Client: The target is the helix-turn-helix type 11 domain-containing protein from Bacillota.

Target sequence: MKSQKGAKKEPKKGTERKQAMLAILAENPMMTQTQLMDEMNLTRKQVQKDMKELQEEGVLVREGTNRSGRWMVKEYEE

Starting binder sequence: MSLRRIVRLVRRNYRQLGPAFSPEARRAFRAAAEARRSPELLLRSLRRTYELAVREGHSEFILIVLRYYIRMAERELARRRRAGQ

The two are predicted to dock like this:
Amino acid sequence: MKSQKGAKKEPKKGTERKQAMLAILAENPMMTQTQLMDEMNLTRKQVQKDMKELQEEGVLVREGTNRSGRWMVKEYEE
Amino acid sequence: MSLRRIVRLVRRNYRQLGPAFSPEARRAFRAAAEARRSPELLLRSLRRTYELAVREGHSEFILIVLRYYIRMAERELARRRRAGQ
Repeated sequence: MKSQKGAKKEPKKGTERKQAMLAILAENPMMTQTQLMDEMNLTRKQVQKDMKELQEEGVLVREGTNRSGRWMVKEYEE
Repeated sequence: MSLRRIVRLVRRNYRQLGPAFSPEARRAFRAAAEARRSPELLLRSLRRTYELAVREGHSEFILIVLRYYIRMAERELARRRRAGQ
């Protein structure tokens, strides 16, 4: 029985965190991971994990072939 | 960033985050998501949404989202005023 209902609400918090990261990167496509850590009060591992997940979802795309550090945020699935 | 792009980003967030808002806050958020031709309406609606989100105790991450869209809208309005629009 003990499916923790309070824990179910935490997955939505993770969605909010990813959306905040996307909003920041949409404004600052060259922002560094260190700057994201400071802006969002997250550890480097949390930032790296969230960015990896957003890339896997196809919402965040690395633009450029030489790693110029530019991020592109997909505005909707279409 | 252009007004159209800002509004599209806001609209995406409205679709994903809006159900967590009260009806009053959701209406303000929707108005921002539909402000395609008015950076003043966009900014006013986003500021209203932010004010309601603070009062209703929404997460720090939702507040970050709204602050960044407000910043984008402020920059676009300032750019247009310098261009004489």

Consultant: All structures and binding effects here are computed predictions, not laboratory measurements.

Client: If R75Y were made in the binder, would binding suffer?

Consultant: Yes, predicted binding suffers badly. R75, on the binder's fourth helix, forms a salt bridge with target E27. Tyrosine has no positive charge to offer, which may be why this design finds no reliable placement. The start remains the parent sequence.

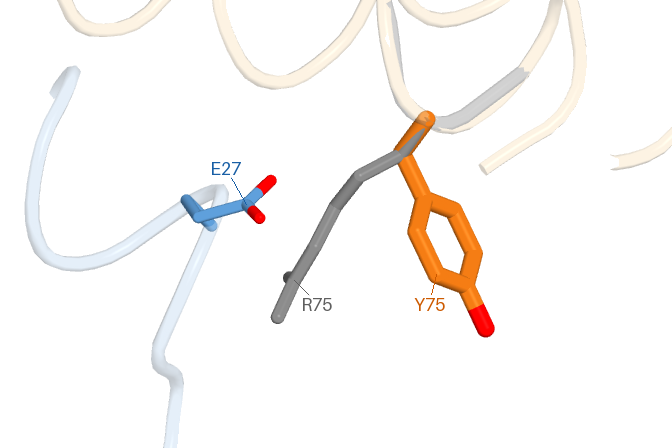
R75Y overlaid on the earlier pose beside target E27, with the old side chain gray, the new one orange and target residues blue. The close-ups each come from a single predicted structure, whose polar contacts are dashed; the discussion ignores those that don't recur across predictions.

Client: What happens to binding in the E51D+F61D design?

Consultant: It likely drops sharply. Binder E51, on helix 3, has no steady partner, but F61, on helix 4, nestles against target E16, R17, A20, M40 and L42. With both swaps, no convincing complex forms. Aspartate probably suits that partly greasy patch poorly, though neither swap is isolated.

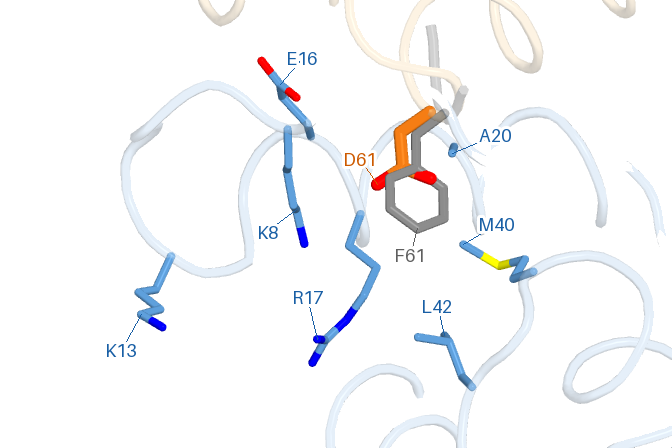
F61D with target K8, K13, E16, R17, A20, M40 and L42.

Client: Is I62N a gain or a loss for binding, in your view?

Consultant: A predicted loss. I62, on binder helix 4, rests against target E16. Asparagine keeps that contact and adds a hydrogen bond, while binder M72 picks up target A23. The contacts alone don't explain the loss; perhaps the new bond fails to repay the cost of taking an amide out of water.

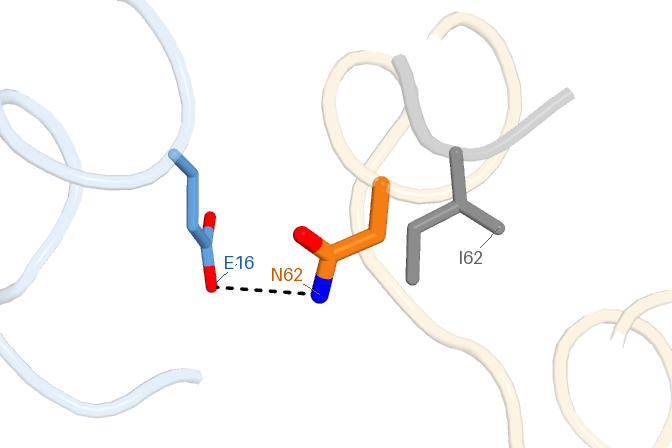
I62N beside target E16.

Client: Claim: M72N and the parent sequence bind about equally. True or false?

Consultant: False; the design is predicted to bind far worse. M72, on binder helix 4, lies across target A26 and E27, whereas the shorter, polar asparagine only grazes E27. The binder shifts: its M1 leaves target A26, and its Y68 gains A26 but loses target I24 and a hydrogen bond to E39. Methionine's nonpolar reach may hold this end in place.

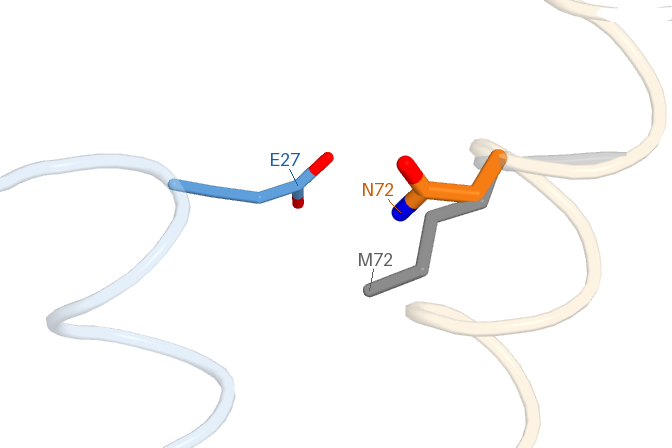
M72N near target E27, with the old binder overlaid on the new pose.

Client: Does L17R+F61V undermine what the parent sequence already does well?

Consultant: Yes, severely, in the predictions. L17, on binder helix 1, skims target E16 and Q19, while binder F61 covers the patch around target M40 and L42. The new design has no dependable docking position. Valine is nonpolar but may be too small to replace the ring, although the added arginine could share the blame.

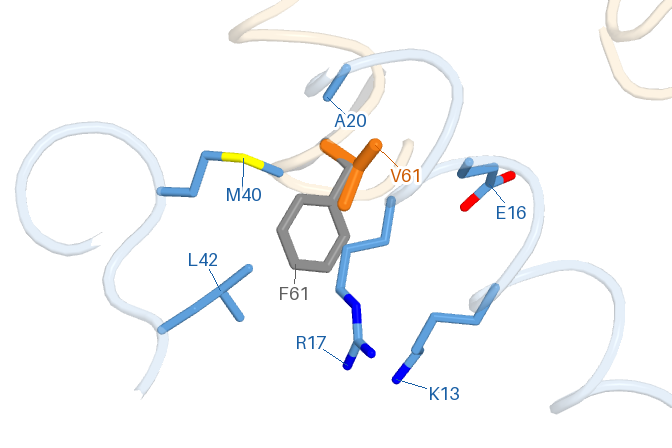
F61V overlaid on the earlier pose, among target K13, E16, R17, A20, M40 and L42.

Client: Quick sanity check on L9F+F61D: gain, loss, or wash?

Consultant: A large predicted loss. L9, on binder helix 1, lightly touches target A26 and V73; with it enlarged and binder F61 replaced by an acid, the bound arrangement becomes uncertain. Every pair that removes F61 fares badly, which suggests the ring matters without separating it from the accompanying swaps.

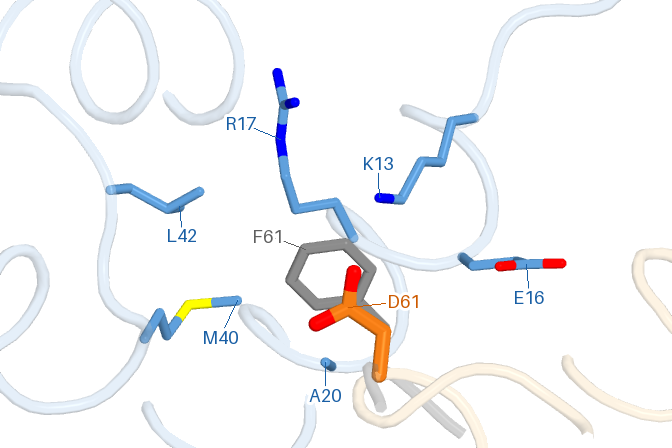
F61D with target K13, E16, R17, A20, M40 and L42.

Client: If V65T were made, would binding suffer?

Consultant: No, predicted binding actually improves. V65, on binder helix 4, sits against target Q19 and A20. Threonine has nearly the same shape, and its hydroxyl hydrogen-bonds to the backbone of A20, plausibly adding an anchor without adding bulk. Binder N13 also settles against target Q19, and binder M72 against target A23. V65T joins the parent sequence.

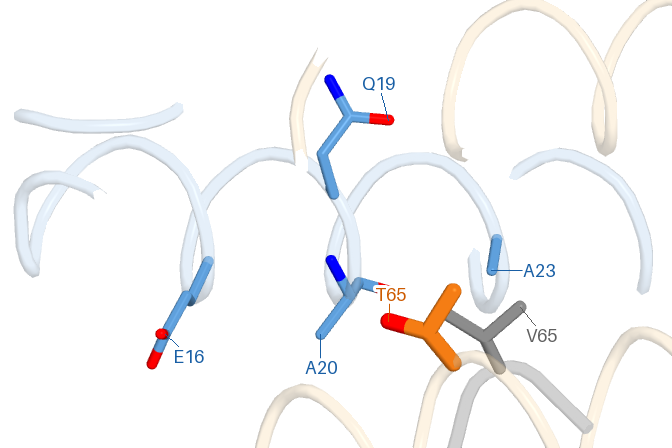
V65T with target E16, Q19, A20 and A23.

Client: What happens to binding with Y68V?

Consultant: It likely falls a long way. Y68, on binder helix 4, spreads over target A23, I24, E27 and E39, and hydrogen-bonds to E39. With valine, no trustworthy placement emerges. This parent sequence appears to depend on the ring's reach, its hydroxyl, or both.

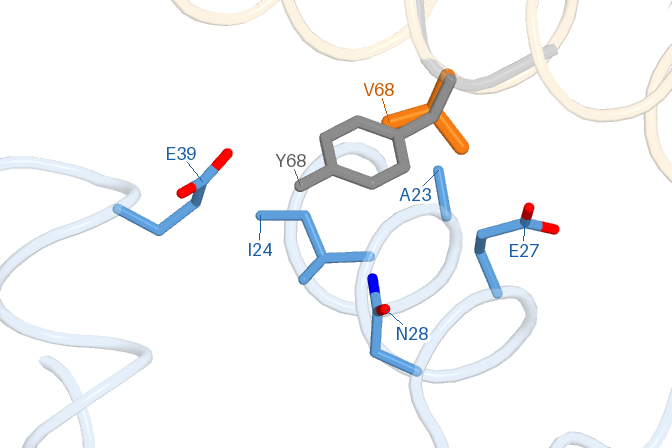
Y68V overlaid on the earlier pose, with target A23, I24, E27, N28 and E39.

Client: Would you call R12K+M72A a gain or a loss?

Consultant: A heavy loss, as modelled. R12, on binder helix 1, contacts target V59, and binder M72 covers target A23, A26 and E27. Neither replacement keeps a steady contact, and the binder moves. The result echoes M72N, so losing methionine is a plausible cause, but R12K may contribute.

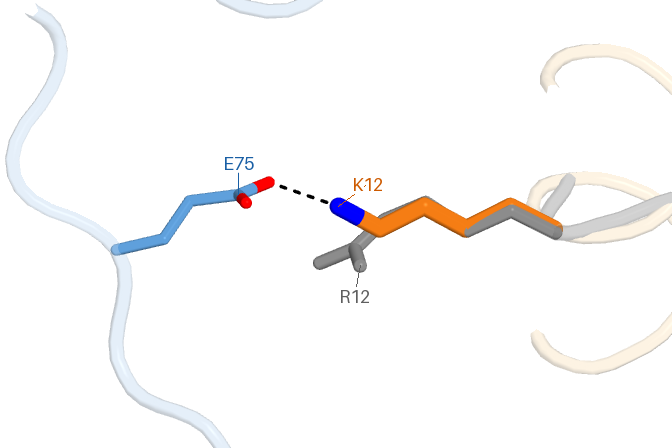
R12K near target E75, with the old binder overlaid on the new pose.

Client: Claim: I64Y binds about as well as the parent sequence. True or false?

Consultant: False; it is expected to bind much worse. I64, on binder helix 4, meets the nonpolar target residues A20 and I24. The tyrosine design has no clear bound position, perhaps because a long ring with a polar tip cannot fit where isoleucine does.

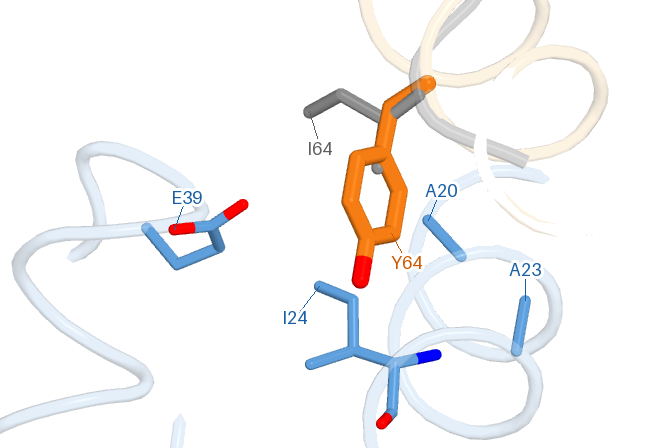
I64Y overlaid on the earlier pose, with target A20, A23, I24 and E39.

Client: Does N13S undermine what the parent sequence does well?

Consultant: No, it is predicted to build on it. N13, on binder helix 1, leans on target Q19, and serine makes a hydrogen bond there instead. Meanwhile binder Q16 trades its own hydrogen bond to Q19 for a packing contact. The smaller serine may simply be the better-placed partner. N13S is carried forward.

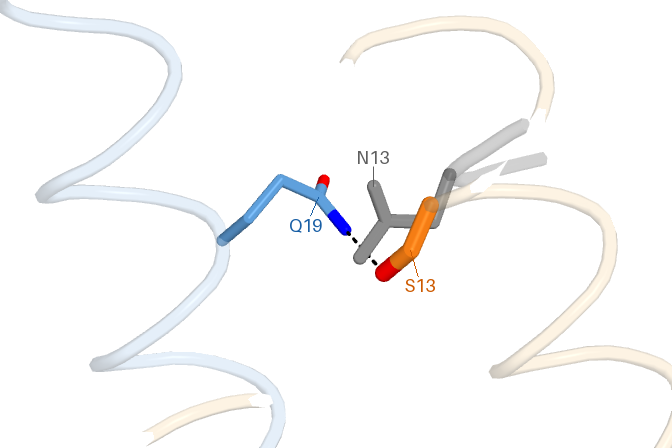
N13S beside target Q19.

Client: Quick check on R12M+Y68V: gain, loss, or wash?

Consultant: A predicted gain. In this parent sequence, binder R12 only brushes target Q19, V59 and Y76, whereas methionine settles onto target L22 and Y76, a good chemical match. Binder V68 keeps target A23, I24 and E27 but gives up E39. Binder R71 gains a salt bridge to E27, and binder M72 loses A23.

Since Y68V alone fares so badly, the new nonpolar contact may compensate for the missing ring. However, N13S is now present too, and R12M never appears alone, so the credit is uncertain. Both swaps enter the parent sequence.

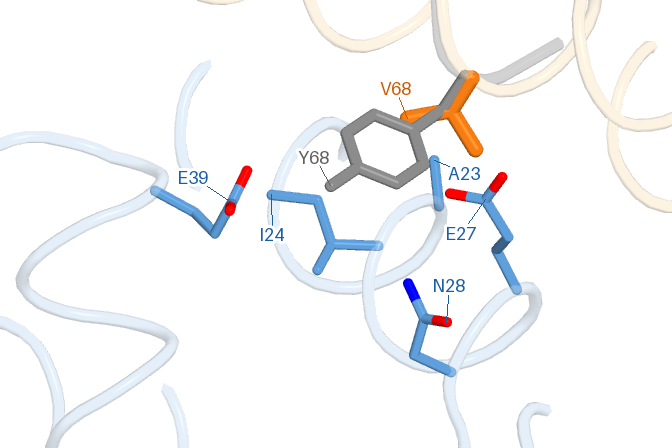
Y68V with target A23, I24, E27, N28 and E39.

Client: If A20V were made in the binder, would binding suffer?

Consultant: No, it is expected to hold steady. Binder A20, on helix 1, has no lasting contact. Valine reaches target P11, while binder V68 loses target I24. These small changes may offset each other, and the parent sequence stays.

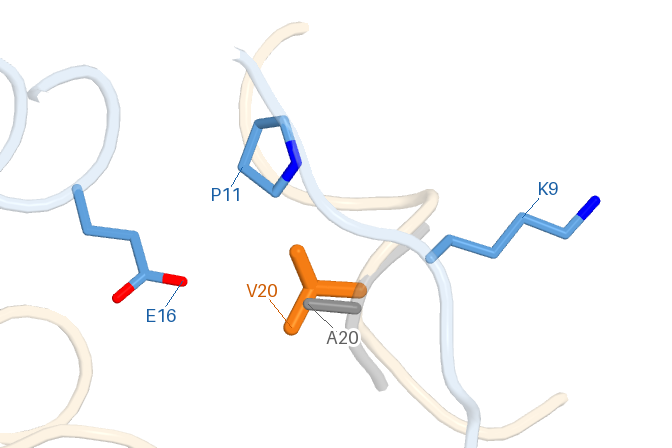
Binder A20V with target K9, P11 and E16.

Client: What happens to binding in the P19D design?

Consultant: It likely stays put. Neither proline nor aspartate at this spot on binder helix 1 steadily engages the target, so the new charge probably faces water. Binder V68 slips off target I24 at no evident cost. The swap is not kept.

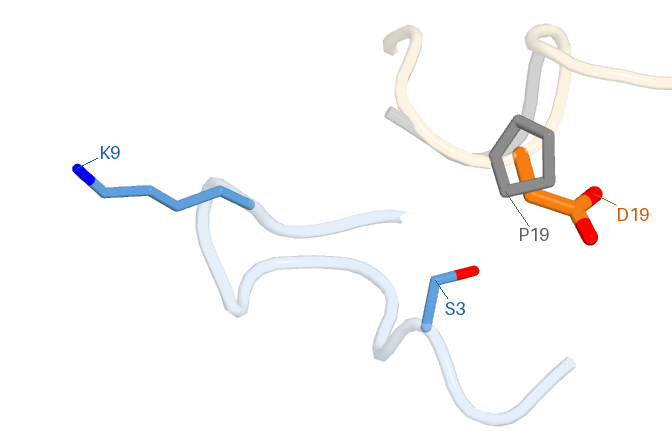
P19D with target S3 and K9.

Client: In your view, is V68T a gain or a loss?

Consultant: Seemingly neither; a predicted wash. Threonine at binder position 68 retains target A23 and E27 but not I24. Its valine-like shape appears sufficient in this background, and its hydroxyl finds no bond to the target. The parent sequence keeps valine.

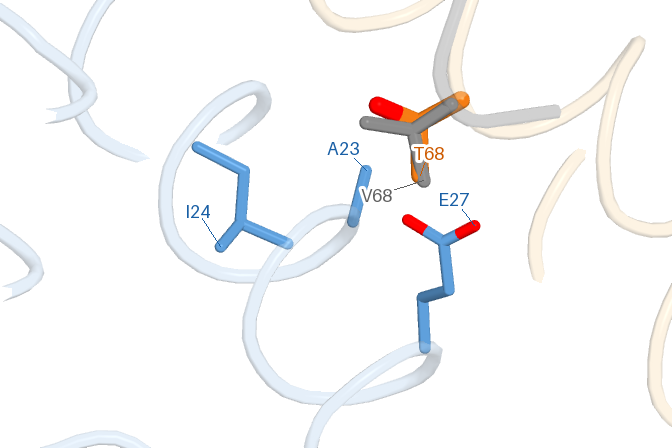
V68T with target A23, I24 and E27.

Client: Claim: S22G and the parent sequence bind about equally. True or false?

Consultant: True, as computed. S22, in a binder loop, has no regular partner, and glycine makes only glancing contact with target K8. Binder R5 gains a hydrogen bond to the backbone of target V73, while binder V68 loses target I24. With no clear net benefit, serine stays.

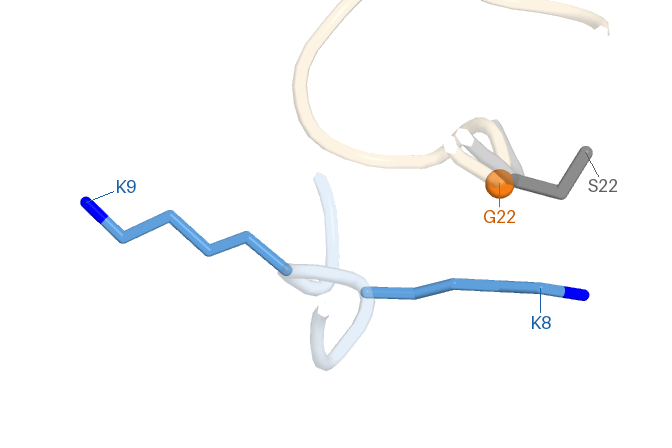
S22G near target K8 and K9.

Client: Does P19G+A20E undermine the parent sequence?

Consultant: No, it keeps pace in the predictions. Neither original binder residue holds the target, nor does the glycine. The glutamate forms a salt bridge with target K12 but also lies near the like-charged target E16, so attraction and repulsion may cancel. Binder V68 again loses target I24. Neither swap is kept.

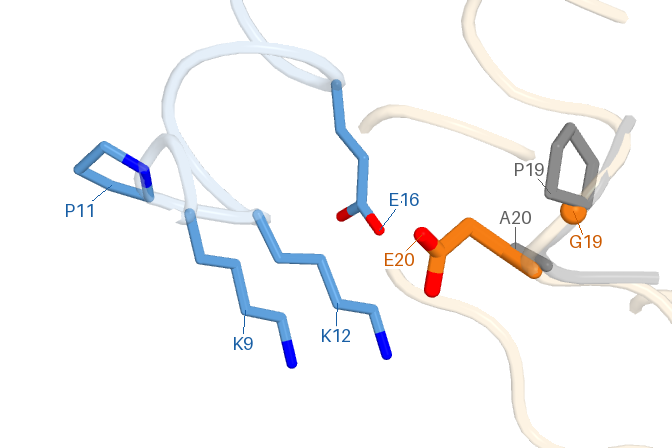
Binder P19G+A20E with target K9, P11, K12 and E16.

Client: Quick sanity check on F21L: gain, loss, or wash?

Consultant: A predicted wash. This binder loop position makes no sustained target contact with either side chain, which probably explains the indifference. The parent sequence is unchanged.

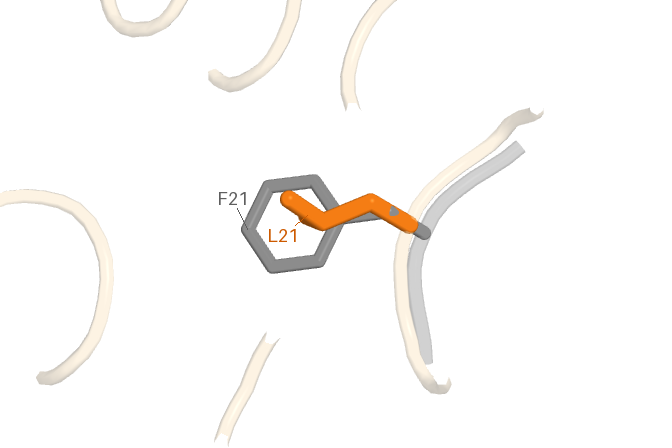
F21L, with no target residue close enough to draw.

Client: Which design ranks highest overall?

Consultant: The one carrying R12M+N13S+V65T+Y68V. It is predicted to bind far better than the start, with a confidently modelled interface.

Final sequence: MSLRRIVRLVRMSYRQLGPAFSPEARRAFRAAAEARRSPELLLRSLRRTYELAVREGHSEFILITLRVYIRMAERELARRRRAGQ

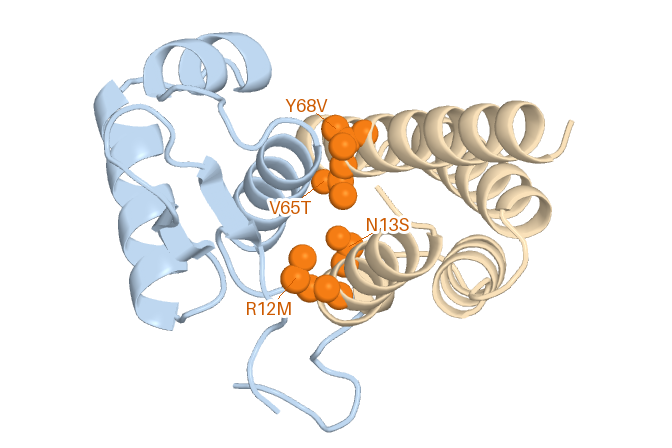
The whole final complex, with the target pale blue, the binder pale orange and side chains that differ from the start as orange spheres.

Client: What does this target want from a binder?

Consultant: The predictions favor a largely nonpolar face on binder helix 4. That means an aromatic F61 against target A20, M40 and L42, isoleucines at 62 and 64, and a long M72 over target A26 and E27. Binder position 68 accepts valine or threonine once M12 and S13 are present. On helix 1, they favor a design with M12 against target L22 and Y76, alongside binder L9 and L17.

Small hydroxyl side chains suit two sites: binder T65 bonds to the backbone of target A20, and binder S13 to target Q19. The target's acids also have partners: E27 pairs with binder R71 and R75, E75 pairs with binder R8 and R11, and E16 hydrogen-bonds to binder S59.

The predictions argue against tyrosine at binder 64 or 75, asparagine at 62, shortening M72 and, on the evidence of paired swaps, replacing F61. The swaps at binder positions 19 to 22 offer little, even when they add a contact.